Substitutions in an antibody Fv against a type-4 uracil-DNA glycosylase

The target is a bacterial type-4 uracil-DNA glycosylase: MNAETHNMLNHKNTTKNQQAKLESLYKDYEQCSRCPLAQQGRKHIVFGQGNPQASLMFIGEAPGRDEDIHGIPFIGRAGQLLTKIIQAMNLTREQVYISNVVKCRPPNNRTPLPDERETCKKMLFAEIDIIQPKVICLLGATATQALLGNDMKISPTRGAFFTFRTILTMPTYHPAYLLRNPQAKKIVWEDMKKIMNVLGLSLPVKSGN

The starting Fv, with its heavy chain (HC) and light chain (LC) each numbered sequentially, is: VH: EVKLHQSGAELVNPGASVKISCKAPGYNLFPLPFEWVKQRPGHGLEWIGEIKPLSGKTNYNEKFKDKATFTADTSSNTAYMQLSSLTSDDSAVYYCAKKSYFYWGQGTTVTVSS VL: DIELTQSPSSMYASLGERVTITCKASQDIENDLNWFQQKPGKSPKTLIYHTDLLLDGVPSRFSGSGSGQDYSLIISSLEFEDMGIYYCLQILEFPLTFGGGTKLELK

Predicted starting complex, target first:
């Protein structure tokens, strides 16, 4: 009896504490100029978004044009596909956490430079330390290299579990790649089913023809 | 469903001030800029400006910079717009929204008595 | 300031008709155009962002198109619940600006 009540109170306090830590982190970075991207045309710094106690965290590369304009991660064409993938897992964007290695849009959507990634990774790692997810899903090569090492290649590593600071971590293809290569959607879905299994989520039941 | 909650309707005298509140759900929406919009019959929709709630940084439409003042309170996840020196032209429905405009408040009707 | 001109300002249409509403910008707005619907007495509801991206939960009969200065909202087969006023909004640069609206009524 008392142990269950104590656990409920501790959970609520932990949620408020993690929320406050994320807000403090984002306040420190709201006017960030720590790397050159601050002066290269960004409209917003695009912070991570979602549940501060999420069991599943998605990490992409950098904001695109739509994300930069709206201040929300993953809301362009690729972001809409990510949302559909999350929904197919019987989750919502509000139940997970979505972020990027780099929080400022590179000019012309170029891949972030090494010094830009290394500088902005400090904010990403602080997000991970606050949230403490059970599983990290890395979306594409840049995110994979940022957490698992510069030698990591996406194709041979996607769908396998690695660890980052004791957290189960799986690379998969970035949704932007799936827009150009729809045949790879089944491959990414197999990767998502492995994540669902680790999280204890019910897998979709196949219906007859 | 995610919704912004605004304060209730106001009936005020000319020359007075009014302060409208807009409360966001906690961690999912509060860090995004709050947008403020005016709607009058016959005048359509007008963007008043925005506030970044964590830093307090603002952008005002030049038309409204002497009319509206934005503030935000992180402890209550609430943004505020104060309208000053009210005239009949300020009678309108006022909306808050988040930067994306995916989430709107229900609107606050301000009526300035003649 | 970027001006948005909607056409028509009002129109009548029958159930099942294809409806097209246009929004013309005074300059190139780089597809940074949103469409939203407002029913009488209700707050606005966003339908489309970035010209042609449907917000989750919006019926597939709605679509958007355009580029540069010329944009359109299309309802492929009008339903009773689609009555209301439709607005475009550019979010490329401050001040953000709205179109004048298009009132859509049933015949």

Every structure here, and every gain, loss or tie in binding, is computed rather than measured.

Q: HC Lys57 grazes target Gln31, HC Ser100 rests on target His70, LC Asp52 forms a salt bridge with target Arg77, and LC Ile91 lies against target Ile69 and His70. Does combining HC K57G and S100G with LC D52S and I91K sacrifice binding strength?

A: Yes, predicted strength falls, and the starting design remains the parent sequence. The mutant has no reliable bound arrangement. Removing a salt bridge and putting a charge against a hydrophobic side chain are plausible costs, but the substitutions cannot be judged separately.

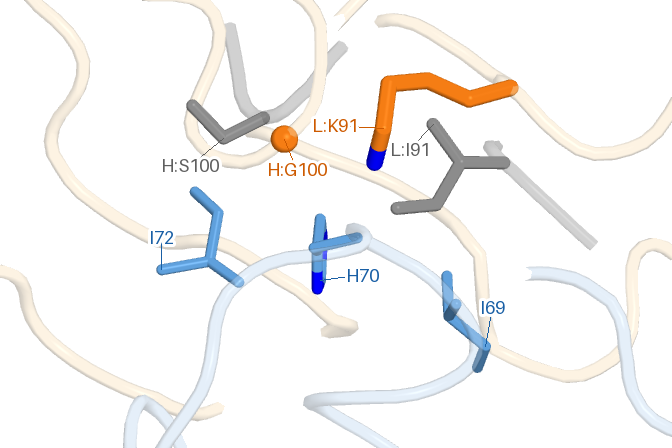
LC I91K and HC S100G near target Ile69, His70 and Ile72, with old side chains gray, new ones orange and target residues blue. In every panel, a dashed line is a polar contact in that particular model; the discussion ignores those that don't recur across predictions.

Q: LC His50, in CDR-L2, sits against target Asp66 and hydrogen-bonds to it. Does H50N make the association less stable?

A: No, the modelled association becomes far more stable, and this mutant becomes the parent sequence. LC Asn50 bonds to both Asp66 and His70 of the target. That histidine also gains contact with LC Tyr49 while losing it with LC Ile91. The compact amide, able to donate and accept hydrogen bonds, probably fits this polar site better than the ring.

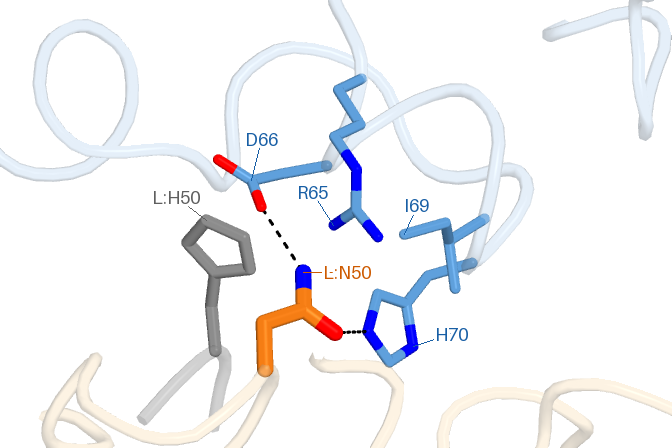
LC H50N beside target Arg65, Asp66, Ile69 and His70.

Q: HC Leu32 covers target Gly71 and Ile72, HC Lys57 grazes target Gln31, and LC Leu53 leans on target Arg77. Framework residue LC Tyr49 lies against target His70 and Ile75, bonding to the Ile75 backbone and Gln80. What is the verdict on HC L32D and K57L with LC Y49K and L53Q?

A: Strongly detrimental in the prediction, so the parent sequence stands. No convincing complex emerges. Charged or polar groups replace several packing side chains, which probably suits the target's isoleucines poorly.

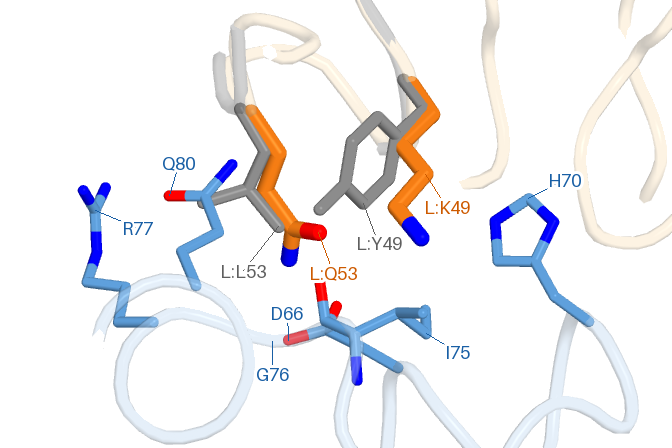
LC Y49K and L53Q laid onto the parent's pose, near target His70, Ile75, Arg77 and Gln80.

Q: HC Leu32 and LC Tyr49 make those same contacts, LC Asn50 bonds to target Asp66 and His70, and LC Asp52 pairs with target Arg77. Should we expect HC L32H with LC Y49L, N50Q and D52G to leave binding intact, or change it?

A: Expect a change, much for the worse, and the parent sequence stays. The mutant cannot be placed with confidence. Leucine lacks tyrosine's hydroxyl, glutamine moves the amide outward and glycine cannot form a salt bridge, so several polar links may fail together.

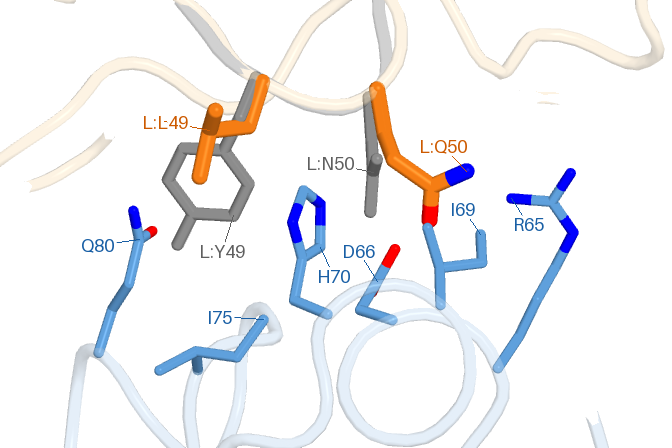
LC N50Q and Y49L laid onto the parent's pose, near target Asp66, His70, Ile75 and Gln80.

Q: HC Tyr27, in CDR-H1, lies across target Gln19, Gly50, Asn51 and Pro52. Does Y27Q favour or disfavour binding?

A: It is predicted to do neither, and is not kept. HC Gln27 only brushes target Gln19, but HC Phe30 now meets target Glu23 and HC Ser100 bonds to target His70. These gains may offset the lost ring.

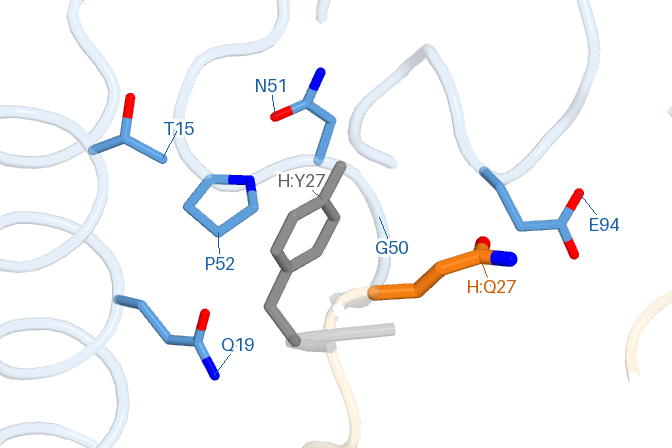
HC Y27Q near target Gln19, Gly50, Asn51 and Pro52.

Q: HC Lys57, in CDR-H2, scarcely reaches target Gln31. Does K57R sacrifice binding strength?

A: No, computed strength improves, and the substitution joins the parent sequence. HC Arg57 rests on target Gln31 and hydrogen-bonds to it, while the backbone of HC Tyr27 gains a bond to target Gln19. Arginine keeps the charge, and its longer reach and additional donors probably let it engage the glutamine.

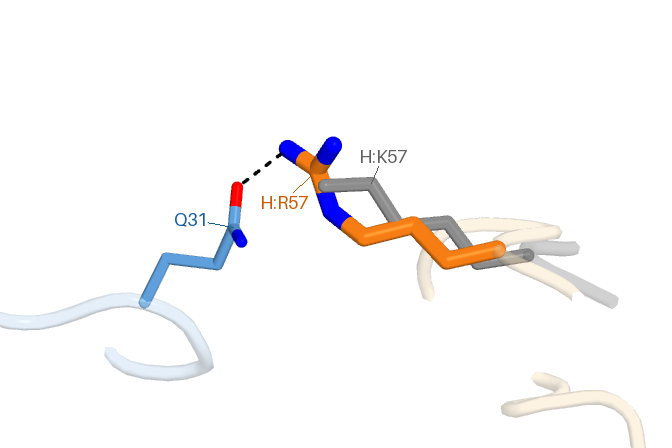
HC K57R beside target Gln31.

Q: HC Tyr27 now lies against target Gln19 and Pro52, with that backbone bond to Gln19. Does Y27K make the association less stable?

A: Yes, the modelled association is less stable, so tyrosine stays. HC Lys27 retains only the packing against target Gln19. HC Asn28 loses a bond to the target Gly50 backbone, though HC Ser100 gains one to target His70. A loosened CDR-H1 may be responsible, but glutamine is tolerated here in the previous parent, so losing the ring is an incomplete explanation.

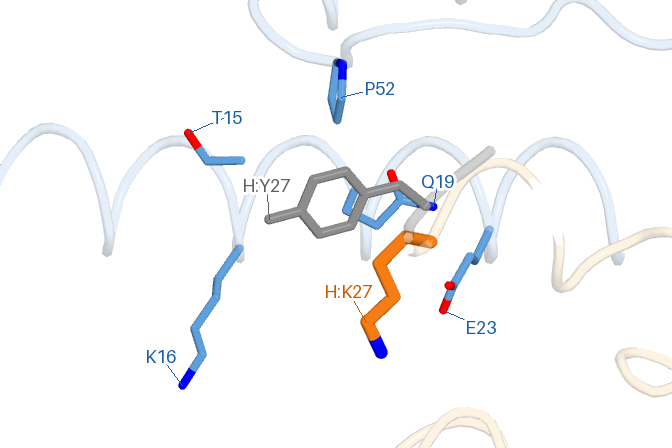
HC Y27K near target Lys16, Gln19, Glu23 and Pro52.

Q: HC Tyr27 still holds target Gln19 and Pro52, HC Arg57 bonds to target Gln31, HC Tyr103 skims target Glu94, and LC Asp56 bonds to target Gln87. What is the verdict on HC Y27K, R57Q and Y103V with LC D56E?

A: Detrimental, by prediction, and none is kept. HC Lys27 rests on target Gln19, HC Val103 finds no lasting partner, and HC Gln57 and LC Glu56 only brush their target glutamines. HC Asn28 again loses its bond to target Gly50. The missing hydrogen bonds may matter, although Y27K alone already sets this parent back.

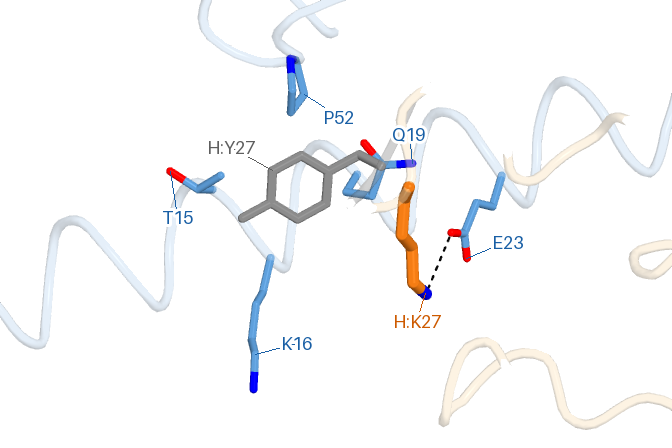
HC Y27K with target Thr15, Lys16, Gln19, Glu23 and Pro52.

Q: HC Leu32, in CDR-H1, nestles against target Ile72. Should we expect L32Q to leave binding intact, or change it?

A: Expect a change for the worse, so leucine stays. HC Gln32 bonds to the target Gly71 backbone, and HC Ser100 to target His70. In this parent sequence, the new bonds apparently do not repay the lost hydrophobic contact.

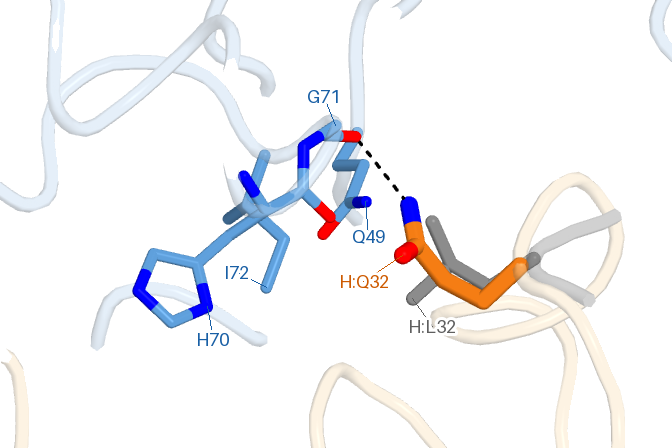
HC L32Q near target His70, Gly71 and Ile72.

Q: In CDR-H3, HC Lys99 skims target His44, Ile69 and His70, and HC Phe102 covers target Ile72 and Ile75. LC Leu53 leans on target Arg77, and LC Ile91 on target Ile69. Do HC K99Y and F102Q with LC L53N and I91V favour or disfavour binding?

A: They strongly disfavour predicted binding and are dropped. No dependable docking is found. Three hydrophobic side chains become smaller or polar while a bulky ring arrives, which may spoil the fit around the target's isoleucines.

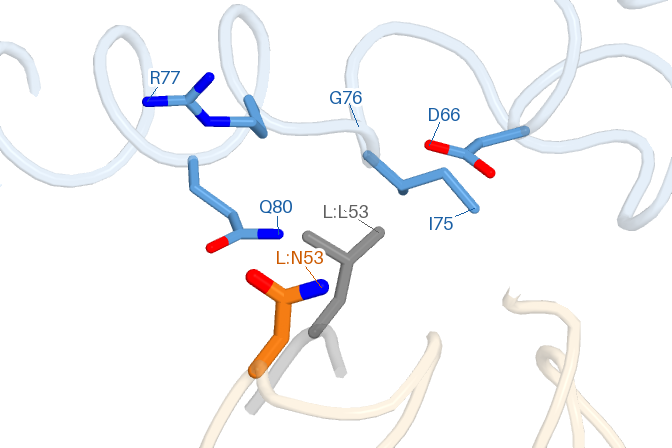
LC L53N near target Ile75, Gly76, Arg77 and Gln80.

Q: HC Pro31, in CDR-H1, makes only glancing contact with target Gln19 and Glu23. Does P31N sacrifice binding strength?

A: No, predicted strength is about preserved, and the parent sequence is unchanged. HC Asn31 lightly meets target Tyr26, Phe47 and Gly48, and HC Phe30 settles onto target Leu22 and Glu23. However, the bonds from HC Tyr27 to target Gln19 and from HC Asn28 to target Gly50 disappear. Freed from proline, the loop seems to trade one grip for another.

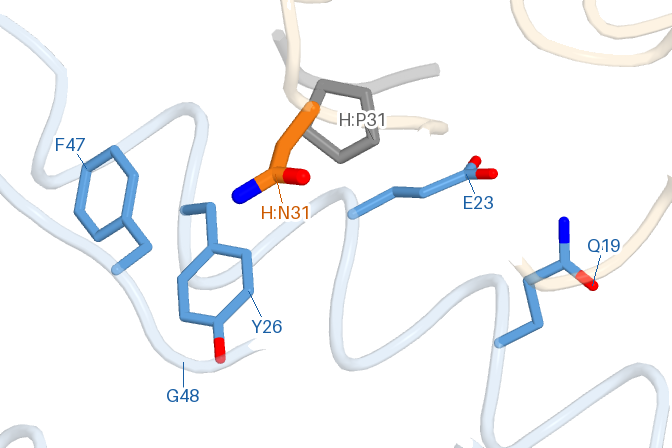
HC P31N near target Gln19, Glu23, Tyr26, Phe47 and Gly48.

Q: HC Tyr27 holds target Gln19 and Pro52, HC Asn28 bonds to target Gln49 and Gly50, and HC Pro31 skims target Gln19 and Glu23. LC Asp32 forms salt bridges with target Lys43 and Arg65 and touches Ile69. Do HC Y27K, N28F and P31N with LC D32S make the association less stable?

A: No, the computed association becomes more stable, and all four enter the parent sequence. HC Lys27 rests on target Gln19 and forms a salt bridge with Glu23. HC Asn31 lies against target Tyr26 and bonds to Gln49, while HC Phe30 gains target Leu22, Glu23 and Tyr26. HC Phe28 merely grazes target Glu94, and LC Ser32 keeps only the contact with target Ile69.

Alone, Y27K is unfavourable and P31N neutral, so context evidently matters. CDR-H1 may reseat itself along the target helix, but no single substitution can take the credit.

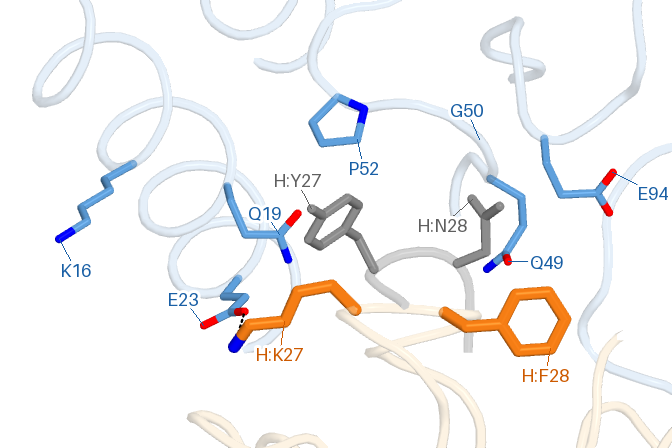
HC Y27K and N28F near target Gln19, Glu23, Gln49, Gly50 and Glu94.

Q: LC Asn31, in CDR-L1, just brushes target Arg65. What is the verdict on N31D?

A: Neutral in the prediction, so it is not adopted. LC Asp31 presses against target Arg65 and forms a salt bridge with it. The cost of stripping water from both charges may cancel their attraction.

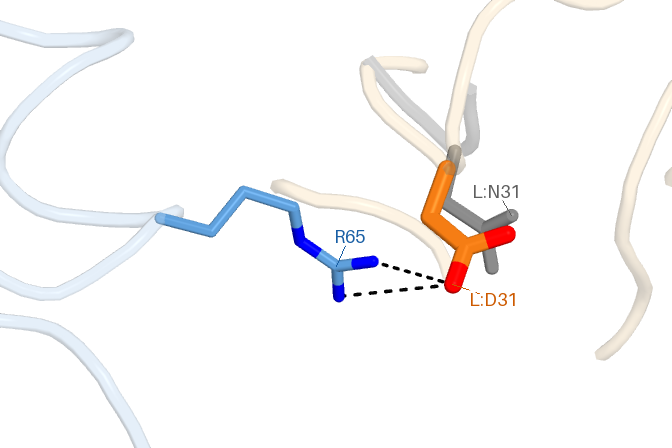
LC N31D beside target Arg65.

Q: HC Leu32 still sits against target Ile72, now within the altered CDR-H1. Should we expect L32Q to leave binding intact here, or change it?

A: Expect it to stay about intact, with leucine remaining in the parent sequence. HC Gln32 again bonds to the target Gly71 backbone, and this time LC Glu30 gains a salt bridge with target Lys43. That bridge or the altered loop may absorb the penalty seen earlier.

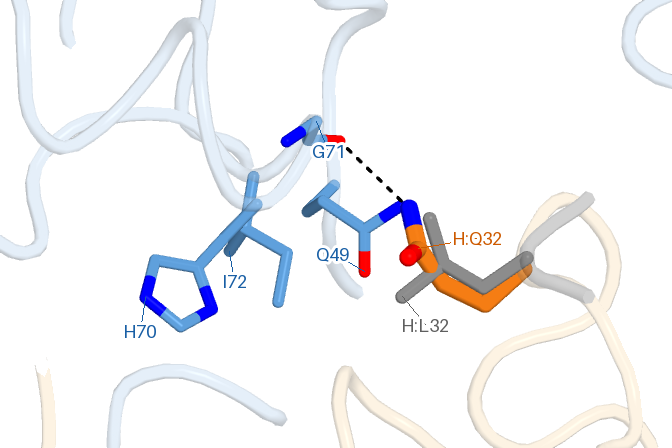
HC L32Q with target Gln49, His70, Gly71 and Ile72.

Q: LC Leu92, in CDR-L3, hardly reaches target Lys43. Does L92Q favour or disfavour binding?

A: It does neither in the model, and is left out. LC Gln92 hydrogen-bonds to target Lys43, but a bond to a flexible lysine may be worth little more than the bonds to water it replaces.

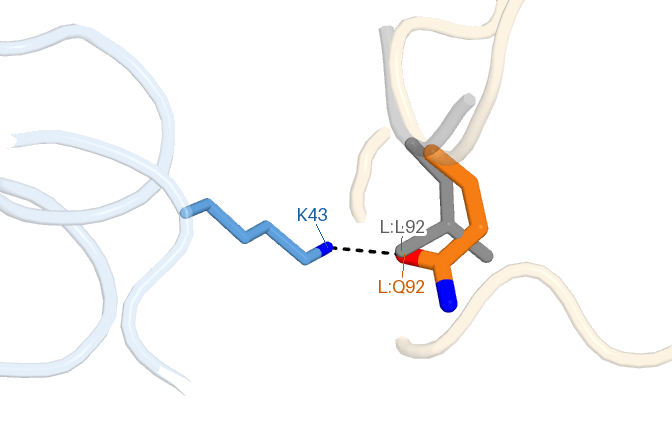
LC L92Q beside target Lys43.

Q: In CDR-H2, HC Leu54 lies on target Glu23 and Tyr26, and HC Ser55 bonds to target Glu30. HC Ser100 touches and bonds to target His70, and LC Ile91 covers target Ile69 and His70. Do HC L54K, S55K and S100K with LC I91V sacrifice binding strength?

A: Yes, a great deal of predicted strength is lost, and the parent sequence stands. The mutant yields no trustworthy bound structure. Although the target's glutamates might seem to invite lysines, the long charged chains probably crowd the serine sites and disrupt existing packing.

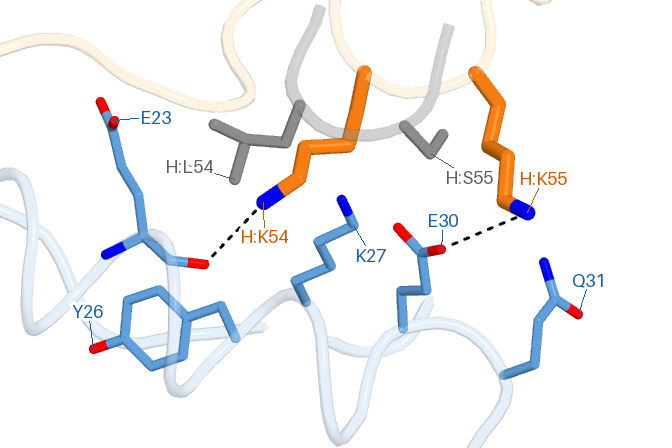
HC L54K and S55K near target Glu23, Tyr26, Lys27 and Glu30.

The best design overall carries HC Y27K, N28F, P31N and K57R with LC D32S and H50N. It is predicted to bind far better than the start, with a confidently modelled interface: VH: EVKLHQSGAELVNPGASVKISCKAPGKFLFNLPFEWVKQRPGHGLEWIGEIKPLSGRTNYNEKFKDKATFTADTSSNTAYMQLSSLTSDDSAVYYCAKKSYFYWGQGTTVTVSS VL: DIELTQSPSSMYASLGERVTITCKASQDIENSLNWFQQKPGKSPKTLIYNTDLLLDGVPSRFSGSGSGQDYSLIISSLEFEDMGIYYCLQILEFPLTFGGGTKLELK

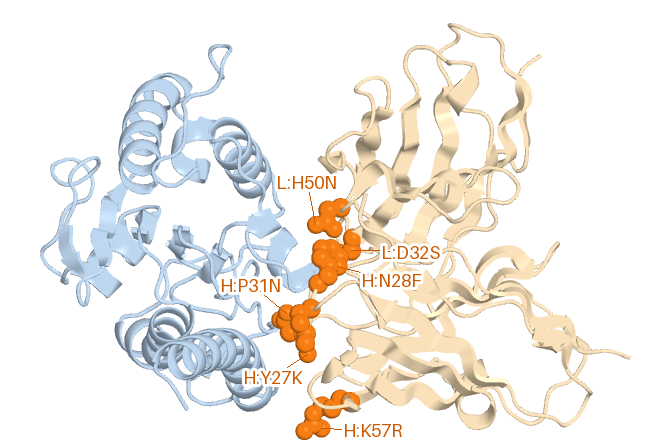
The whole final complex, with the target pale blue, the binder pale orange and side chains that differ from the start as orange spheres.

What, then, does this target want from a binder? Around target Asp66 and His70, the predictions favour compact hydrogen-bonding groups, above all asparagine at LC 50, with serine at HC 100 alongside. They favour hydrophobic or aromatic cover for target Ile69, Ile72 and Ile75, supplied by LC Ile91, HC Leu32 and LC Tyr49. LC Asp52 and Leu53 give target Arg77 an opposite charge and a packing surface. Several of these positions change only in combination, so their individual worth is uncertain.

Along the target stretch from Gln19 to Gln31, the predictions favour arginine at HC 57 and retain HC Leu54 and Ser55. They also favour HC Lys27, Phe30 and Asn31 against the helix, in the company of HC Phe28 and LC Ser32. They discourage introducing HC Lys27 alone, or replacing several packing residues with polar or charged ones at once. An extra polar link to target Lys43 or Arg65 brings no clear predicted gain.